The target is an AlpA family transcriptional regulator from Acuticoccus.

Target sequence: MERAVMDIDHNALRPITVQLKDAHKMIGIGRTSFYDLMKRPEFPRPVEIIPGRKSFVVSEIEQWVASRLAARGEAA

Starting nanobody, numbered sequentially along the chain: QVQLVETGGGLVQAGGSLRLSCAASGNTDSLNVMGWFRQAPGKQRELVAAIFGDGRISYADSVKGRFTISRDNTKGSVYLQMNSLKPEDTAVYYCAALEISRDARETNYWGRGTQVTVSS

In silico complex, binder last:
């Protein structure tokens, strides 16, 4: 692979992970609320991309949000 | 607490364009994610596009490159520009929003929907 792809097109720099300290901003909530979401078994789990730095896979957060956006009255 | 009202649906020929608008009223400051779903008769409702609290946008594969979602944060309004429409885009389109409270409770809101019909 390396080499044929011309380069870092604009989509090659799309973040596929978001650091734990910033992930709450992706949803637009505060950190305390985000940590409460992290307690849920179905909420995505962070991974360590490099030692000491936990991140979430962006697509996993997106899928979780889409499932909650689609739920009608189920969370009650 | 929050009401969502869609406008802009209608009948259009294949290849045409429509722009849907979703007006949000009430306590819209608390809406974290907004988006559009669609449902054709007899089918499951599917996500079309969503815009997140940080401005990130996600599209269903079937509409990428043809539809564009945008949001006016000051008004809480969301728009869906639909270009290059196909008969399979025929559906009722719903505006939806997700609120996550400080105690991490979710509330989702739905508009009543607007019909989009694409004729061949």
């Amino acid at each position: 692979m390396e080499r044929a792809v011309m380069d870092i097109d604009h989509n090659a720099l799309r973040p596929i992970t978001v650091q734990l300290k910033d992930a709450h901003k992706m949803i637009g909530i505060g950190r305390t609320s985000f940590y409460d979401l992290m307690k849920r078994p179905e909420f995505p789990r962070p991974v360590e991309i490099i030692p000491g730095r936990k991140s979430f896979v962006v697509s996993e957060i997106e899928q979780w949000v889409a499932s909650r956006l689609a739920a009608r009255g189920e969370a009650a | 607490q929050v009401q969502l009202v869609e406008t802009g649906g209608g009948l259009v020929q294949a290849g045409g364009s429509l722009r849907l608008s979703c007006a949000a009223s009430g306590n819209t400051d608390s809406l974290n994610v907004m988006g559009w779903f669609r449902q054709a008769p007899g089918k499951q409702r599917e996500l079309v596009a969503a815009i997140f609290g940080d401005g990130r946008i996600s599209y269903a594969d079937s509409v990428k490159g043809r539809f564009t979602i945008s949001r006016d944060n000051t008004k809480g309004s969301v728009y869906l520009q639909m270009n290059s429409l196909k008969p399979e885009d025929t559906a009722v389109y719903y505006c939806a929003a997700l609120e996550i409270s400080r105690d991490a409770r979710e509330t989702n809101y739905w508009g009543r929907g607007t019909q989009v019909t694409v004729s061949s």

All structures here are computed, and the effect of each substitution is inferred from a prediction of the interface rather than measured.

The first variant gives the binder tyrosine in place of Asn32 in CDR1, asparagine in place of Phe52 in CDR2 and tyrosine in place of Asn108 in CDR3. It is a far poorer predicted binder, with no reliable placement on the target. In the starting design, both asparagines hydrogen-bond to target backbone, while Phe52 lies against the target's Met26, Glu62 and Val65. Losing any of these could matter, so the start remains the running best.

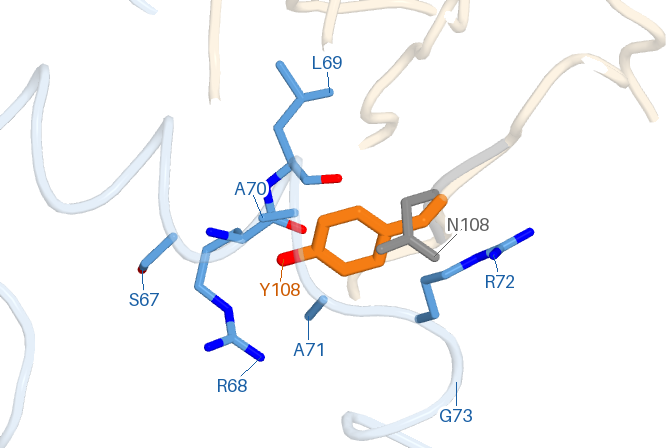
Tyrosine in place of Asn108 near target Ser67 to Gly73, with the variant laid onto the earlier pose, the old side chain gray, the new one orange and the target's residues blue. Dashes in these pictures mark polar contacts in a single prediction; the discussion ignores those that don't recur across predictions.

Aspartate in place of Leu98, in CDR3, makes a much poorer predicted binder. The leucine rests against the target's Arg68, and without it the model finds no convincing arrangement. An acid beside an arginine may look attractive, but arginine also has a hydrocarbon stem, and this position probably needs nonpolar contact.

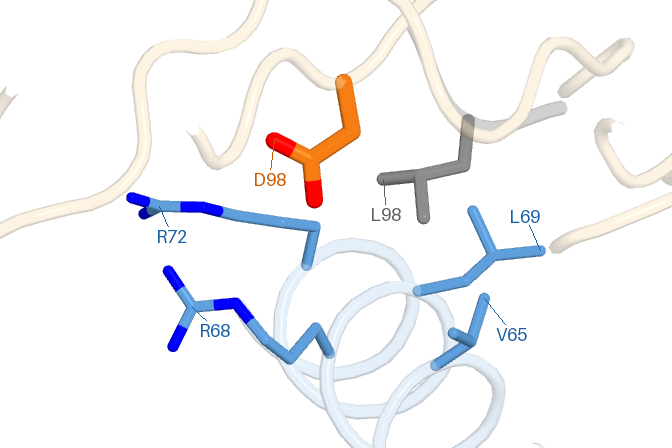
Aspartate in place of Leu98, with target Val65, Arg68, Leu69 and Arg72.

Tyrosine in place of Asn108, now alone, gives a poorer predicted binder. The asparagine hydrogen-bonds to the backbone of target Arg68 and Ala71, where a helix ends, and a long aromatic side chain probably cannot reproduce that geometry. The placement is again uncertain. The loss is smaller than in the first variant, suggesting that its other substitutions added a cost.

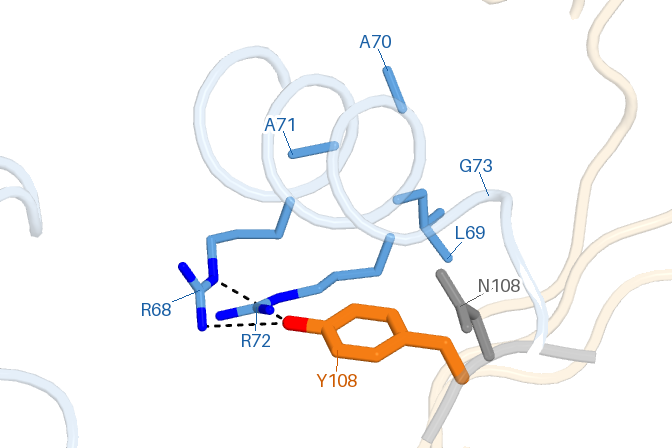
Tyrosine in place of Asn108, with target Arg68 to Gly73.

With alanine in place of Gly53, in CDR2, the nanobody is a better predicted binder. The backbone hydrogen bond to target Met26 survives, and the new methyl group touches target Ile27. Nearby, the binder's Asn32 trades packing against Ile27 for a hydrogen bond to its backbone, while its Asp54 loses hold of target Lys25. The methyl may fill a small gap or steady the loop. This variant becomes the running best.

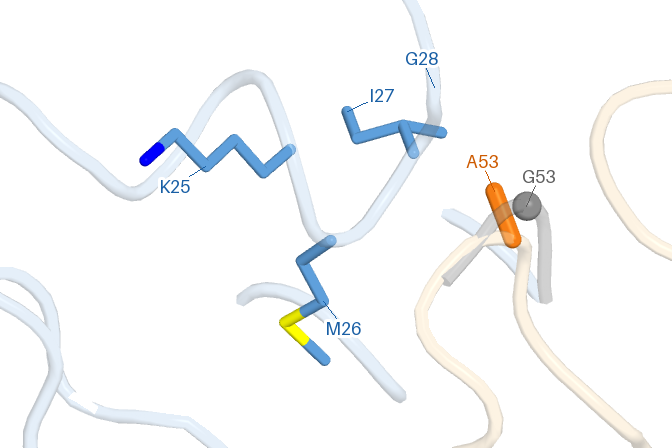
Alanine in place of Gly53, with target Lys25, Met26, Ile27 and Gly28.

Tryptophan in place of Arg102, in CDR3, leaves predicted binding about the same. Either residue makes a backbone hydrogen bond to target Ser33, and the large ring picks up nothing more. The side chain seems to matter little here, and arginine stays.

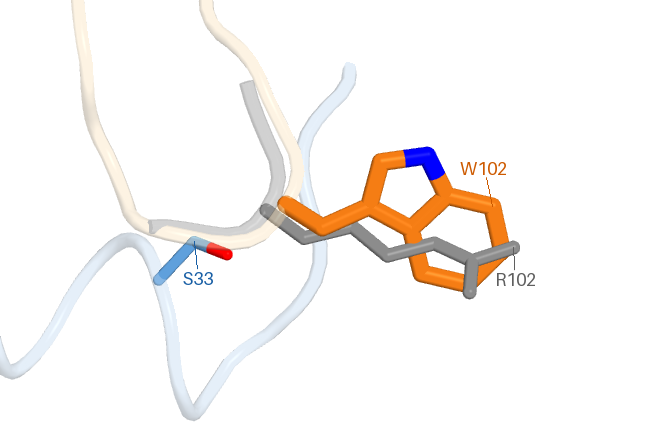
Tryptophan in place of Arg102, with target Ser33.

Proline in place of Ala104, also in CDR3, yields neither a better nor a poorer predicted binder. The backbone hydrogen bond to target Arg40 remains, but contact with target Leu37 goes. Elsewhere, binder Arg102 lets go of target Ser33 and binder Glu106 of target Trp64, while binder Ser58 meets target Glu62. These changes may offset each other, and alanine is kept.

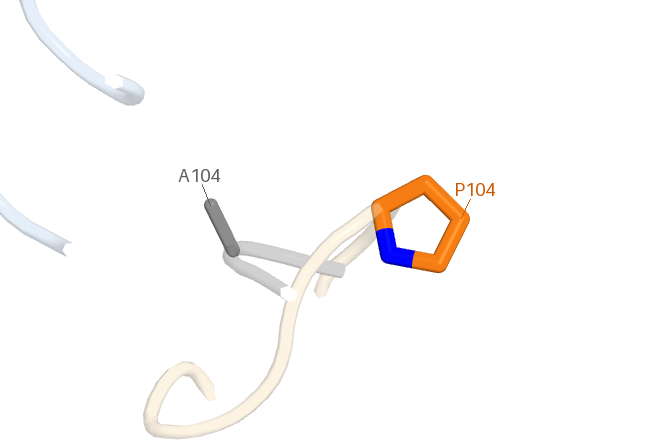
Proline in place of Ala104, with the old binder laid onto the new pose and no target residue near enough to draw.

Next comes phenylalanine in place of Val33, in CDR1, and the result is a far poorer predicted binder. The ring keeps the valine's contact with target Val65 and also reaches target Leu69. However, the binder's framework Phe37 loses target Ala70, and binder Glu106 ends up near the like charge of target Glu42. The ring may be too bulky to fit without disturbing its surroundings.

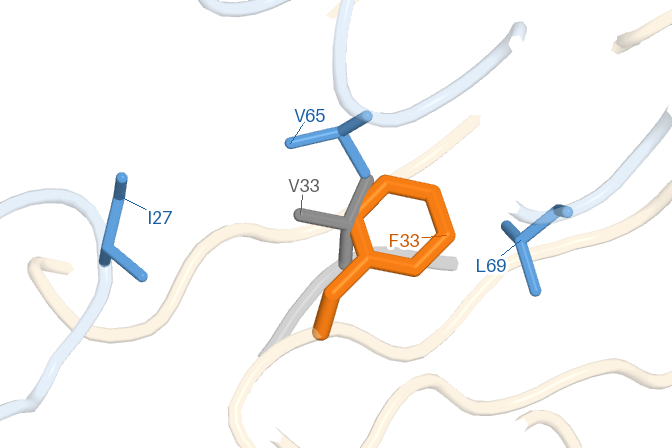
Phenylalanine in place of Val33, with target Ile27, Val65 and Leu69.

Aspartate in place of Glu106, in CDR3, produces a better predicted binder. The shorter acid keeps the salt bridges to target Arg40 and Arg68, though it no longer touches target Trp64. Binder Asp54 regains contact with target Lys25, and binder Ala104 gains one with target Asp36. Holding the same charge on a less flexible side chain may seat the loop better. The running best now carries Ala53 and Asp106.

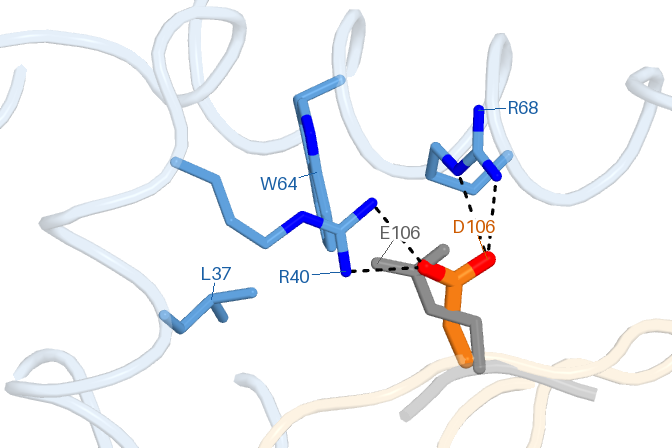
Aspartate in place of Glu106, with target Leu37, Arg40, Trp64 and Arg68.

Isoleucine in place of Val33 turns out to be a poorer predicted binder. It adds target Ile27 to the existing contact with Val65, but CDR3 rearranges. Binder Ile100 leaves target Ile29, and binder Arg102 swaps its backbone bond to target Ser33 for a salt bridge with target Asp36. These mixed changes do not clearly explain the loss, and valine stays.

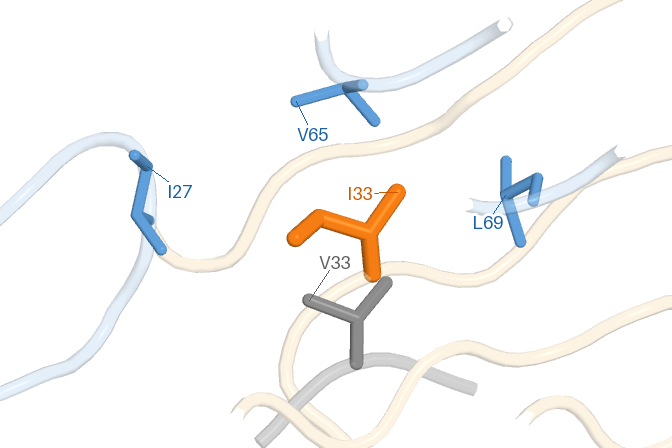
Isoleucine in place of Val33, with target Ile27, Val65 and Leu69.

Putting tyrosine in place of Arg56, in CDR2, makes no real difference to predicted binding. Both side chains lie against target Met26 and Val58, and the tyrosine also touches target Pro15 and hydrogen-bonds to target Glu62. Meanwhile, CDR3 shifts much as in the previous variant, loosening from target Ile29, which may cancel the local gain. The running best is unchanged.

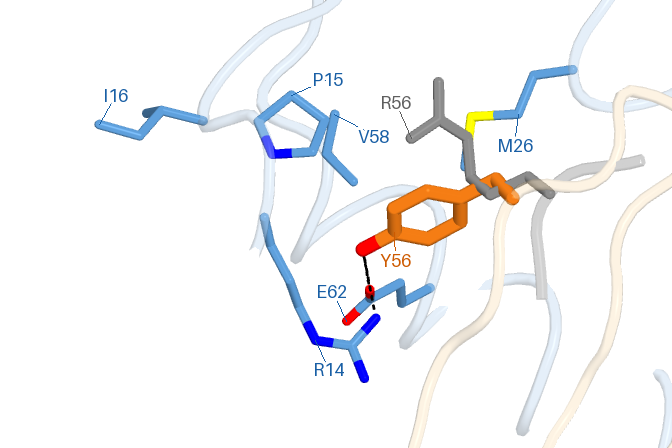
Tyrosine in place of Arg56, with target Arg14, Pro15, Ile16, Met26, Val58 and Glu62.

The next variant combines glycine in place of Ala53, serine in place of Arg102 and leucine in place of Asp106. It is a much poorer predicted binder. Ser102 keeps the backbone bond to target Ser33, but Gly53 only grazes the target. Leu106 lies against target Arg40, Trp64 and Arg68 with no charge to form salt bridges, and binder Ile100 slips off target Ile27 and Trp64. Losing the acid and undoing the favorable alanine are plausible causes, though their shares cannot be separated.

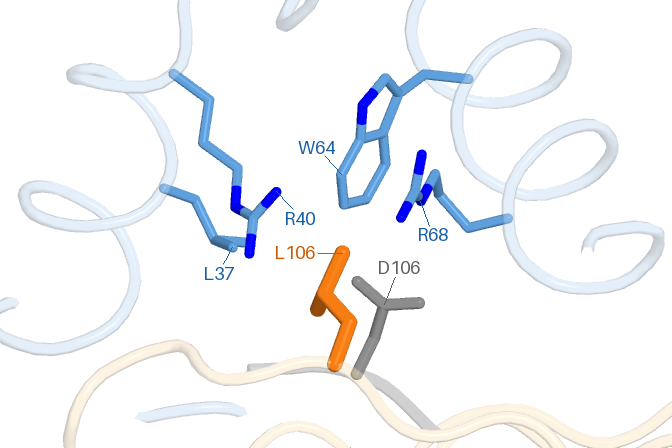
Leucine in place of Asp106, with target Leu37, Arg40, Trp64 and Arg68.

Threonine in place of Asp54, leucine in place of Ile100 and phenylalanine in place of Ala104 together make a far poorer predicted binder. Thr54 hydrogen-bonds to the backbone of target Met26 but gives up Lys25. Leu100 keeps only Trp64 of the isoleucine's target partners, losing Ile27 and Ile29. Phe104 meets target Lys39 and Arg40 instead of Asp36 and Leu37. The whole nanobody shifts, and its Asn32 loses its hydrogen bonds. The altered side-chain shapes may not fit the earlier position, but none can be singled out.

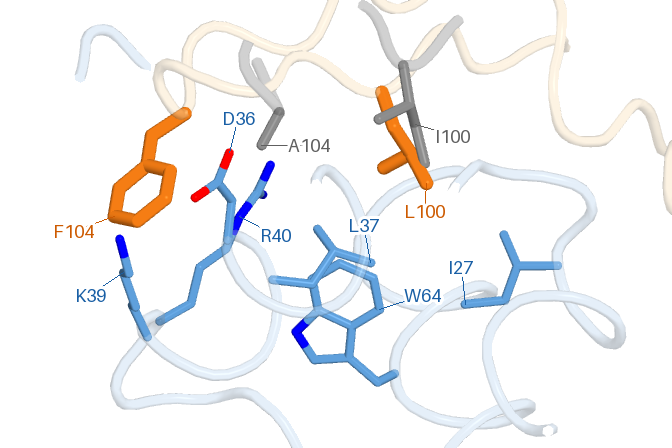
Phenylalanine in place of Ala104 and leucine in place of Ile100, with the old binder laid onto the new pose, near target Ile27, Asp36, Leu37, Lys39, Arg40 and Trp64.

Within CDR3, serine in place of Ile100, lysine in place of Arg105 and glutamine in place of Asp106 again give a much poorer predicted binder. Position 105 hardly engages the target with either residue. The small, polar Ser100 merely brushes the surface that isoleucine covered, and the neutral Gln106 forms no salt bridge. The loop thus loses hydrophobic and charged contacts at once, which probably accounts for the drop.

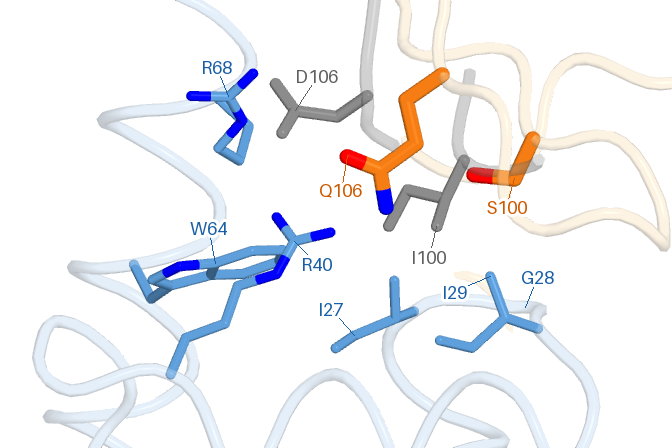
Glutamine in place of Asp106 and serine in place of Ile100, with target Ile27, Gly28, Ile29, Arg40, Trp64 and Arg68.

A variant with isoleucine in place of Val33, tyrosine in place of Arg56 and aspartate in place of Ser101, in CDR3, is a better predicted binder. Ile33 spans target Ile27 and Val65, although binder Ala53 no longer touches Ile27. Tyr56 and binder Ser58 both hydrogen-bond to target Glu62. Asp101 makes only a faint contact with target Ser33, where the serine had no steady partner.

Alone, Ile33 was unfavorable and Tyr56 neutral, and each cost binder Ile100 its contact with target Ile29. Here that contact survives. Asp101 might help hold the loop in shape, but it is never tested alone, so the credit belongs to the combination. All three substitutions join the running best.

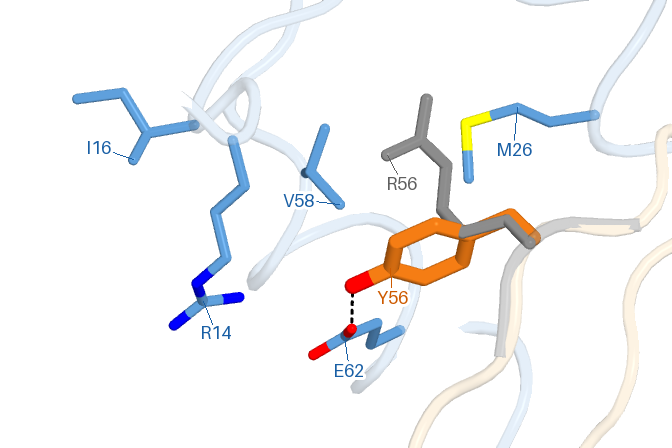
Tyrosine in place of Arg56, with target Arg14, Ile16, Met26, Val58 and Glu62.

With arginine in place of Phe52, serine in place of Arg102 and proline in place of Asn108, the design is a far poorer predicted binder. No dependable complex emerges. Arginine brings a charge to the largely nonpolar spot between target Met26 and Val65, and proline cannot donate the asparagine's hydrogen bonds to the target backbone. Since position 102 tolerated tryptophan, these two are the likelier causes.

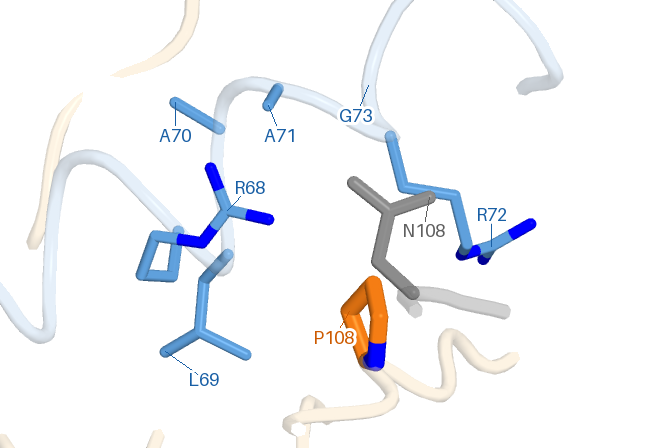
Proline in place of Asn108, with target Arg68 to Gly73.

Lysine in place of Asn32, phenylalanine in place of Leu98 and serine in place of Ala104 add up to a much poorer predicted binder. Lys32 touches target Gly28 but lacks the asparagine's bonds to the backbone there and at Ile27. Phe98 adds target Trp64 to Arg68 and Leu69, while binder Asp106 loses its packing against Arg68, perhaps through crowding. Ser104 keeps the backbone bond to target Arg40 but leaves target Asp36 and Leu37. Any of the three could contribute.

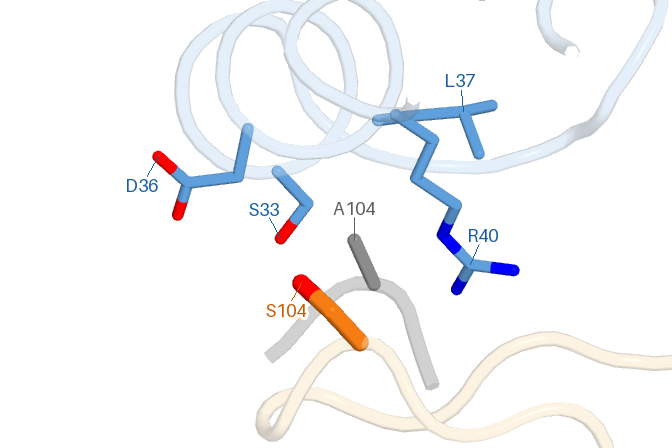
Serine in place of Ala104, with target Ser33, Asp36, Leu37 and Arg40.

The best design overall carries Ile33, Ala53, Tyr56, Asp101 and Asp106. It is a far better predicted binder than the start, and its interface is modelled with confidence.

Final sequence: QVQLVETGGGLVQAGGSLRLSCAASGNTDSLNIMGWFRQAPGKQRELVAAIFADGYISYADSVKGRFTISRDNTKGSVYLQMNSLKPEDTAVYYCAALEIDRDARDTNYWGRGTQVTVSS

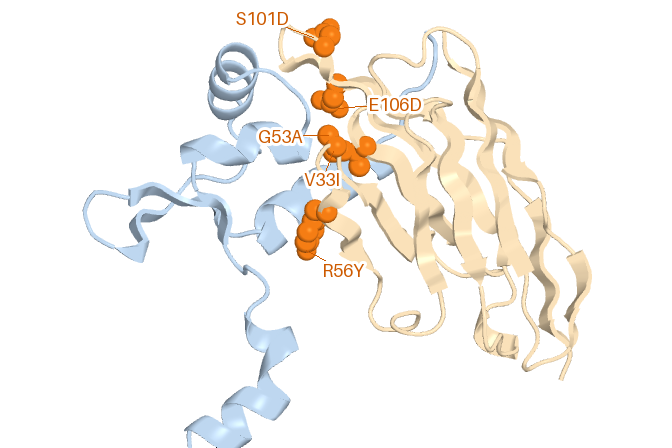
The whole final complex, with the target pale blue, the binder pale orange and side chains that differ from the start as orange spheres.

The predictions favor a binder that covers the target's Met26, Ile27, Ile29, Trp64, Val65 and Leu69 with closely fitted nonpolar side chains: Phe52, Leu98 and Ile100, with a small alanine at position 53. They favor an acid at binder position 106, aspartate over glutamate, to bridge target Arg40 and Arg68. At the edges, binder Asn32 and Asn108 supply short amides that bond to target backbone. Support for Asn32, Phe52 and Ile100 is less direct, since they were only replaced alongside other residues.

Binder position 102 appears permissive, and position 104 accepts alanine or proline. Isoleucine at 33 and tyrosine at 56 are favored only as a set with Asp101. The predictions argue against phenylalanine at 33, aspartate at 98, tyrosine at 108 and, more tentatively, a neutral residue at 106. Extra contacts from a larger side chain are no assurance of better predicted binding when neighboring loops give up their own.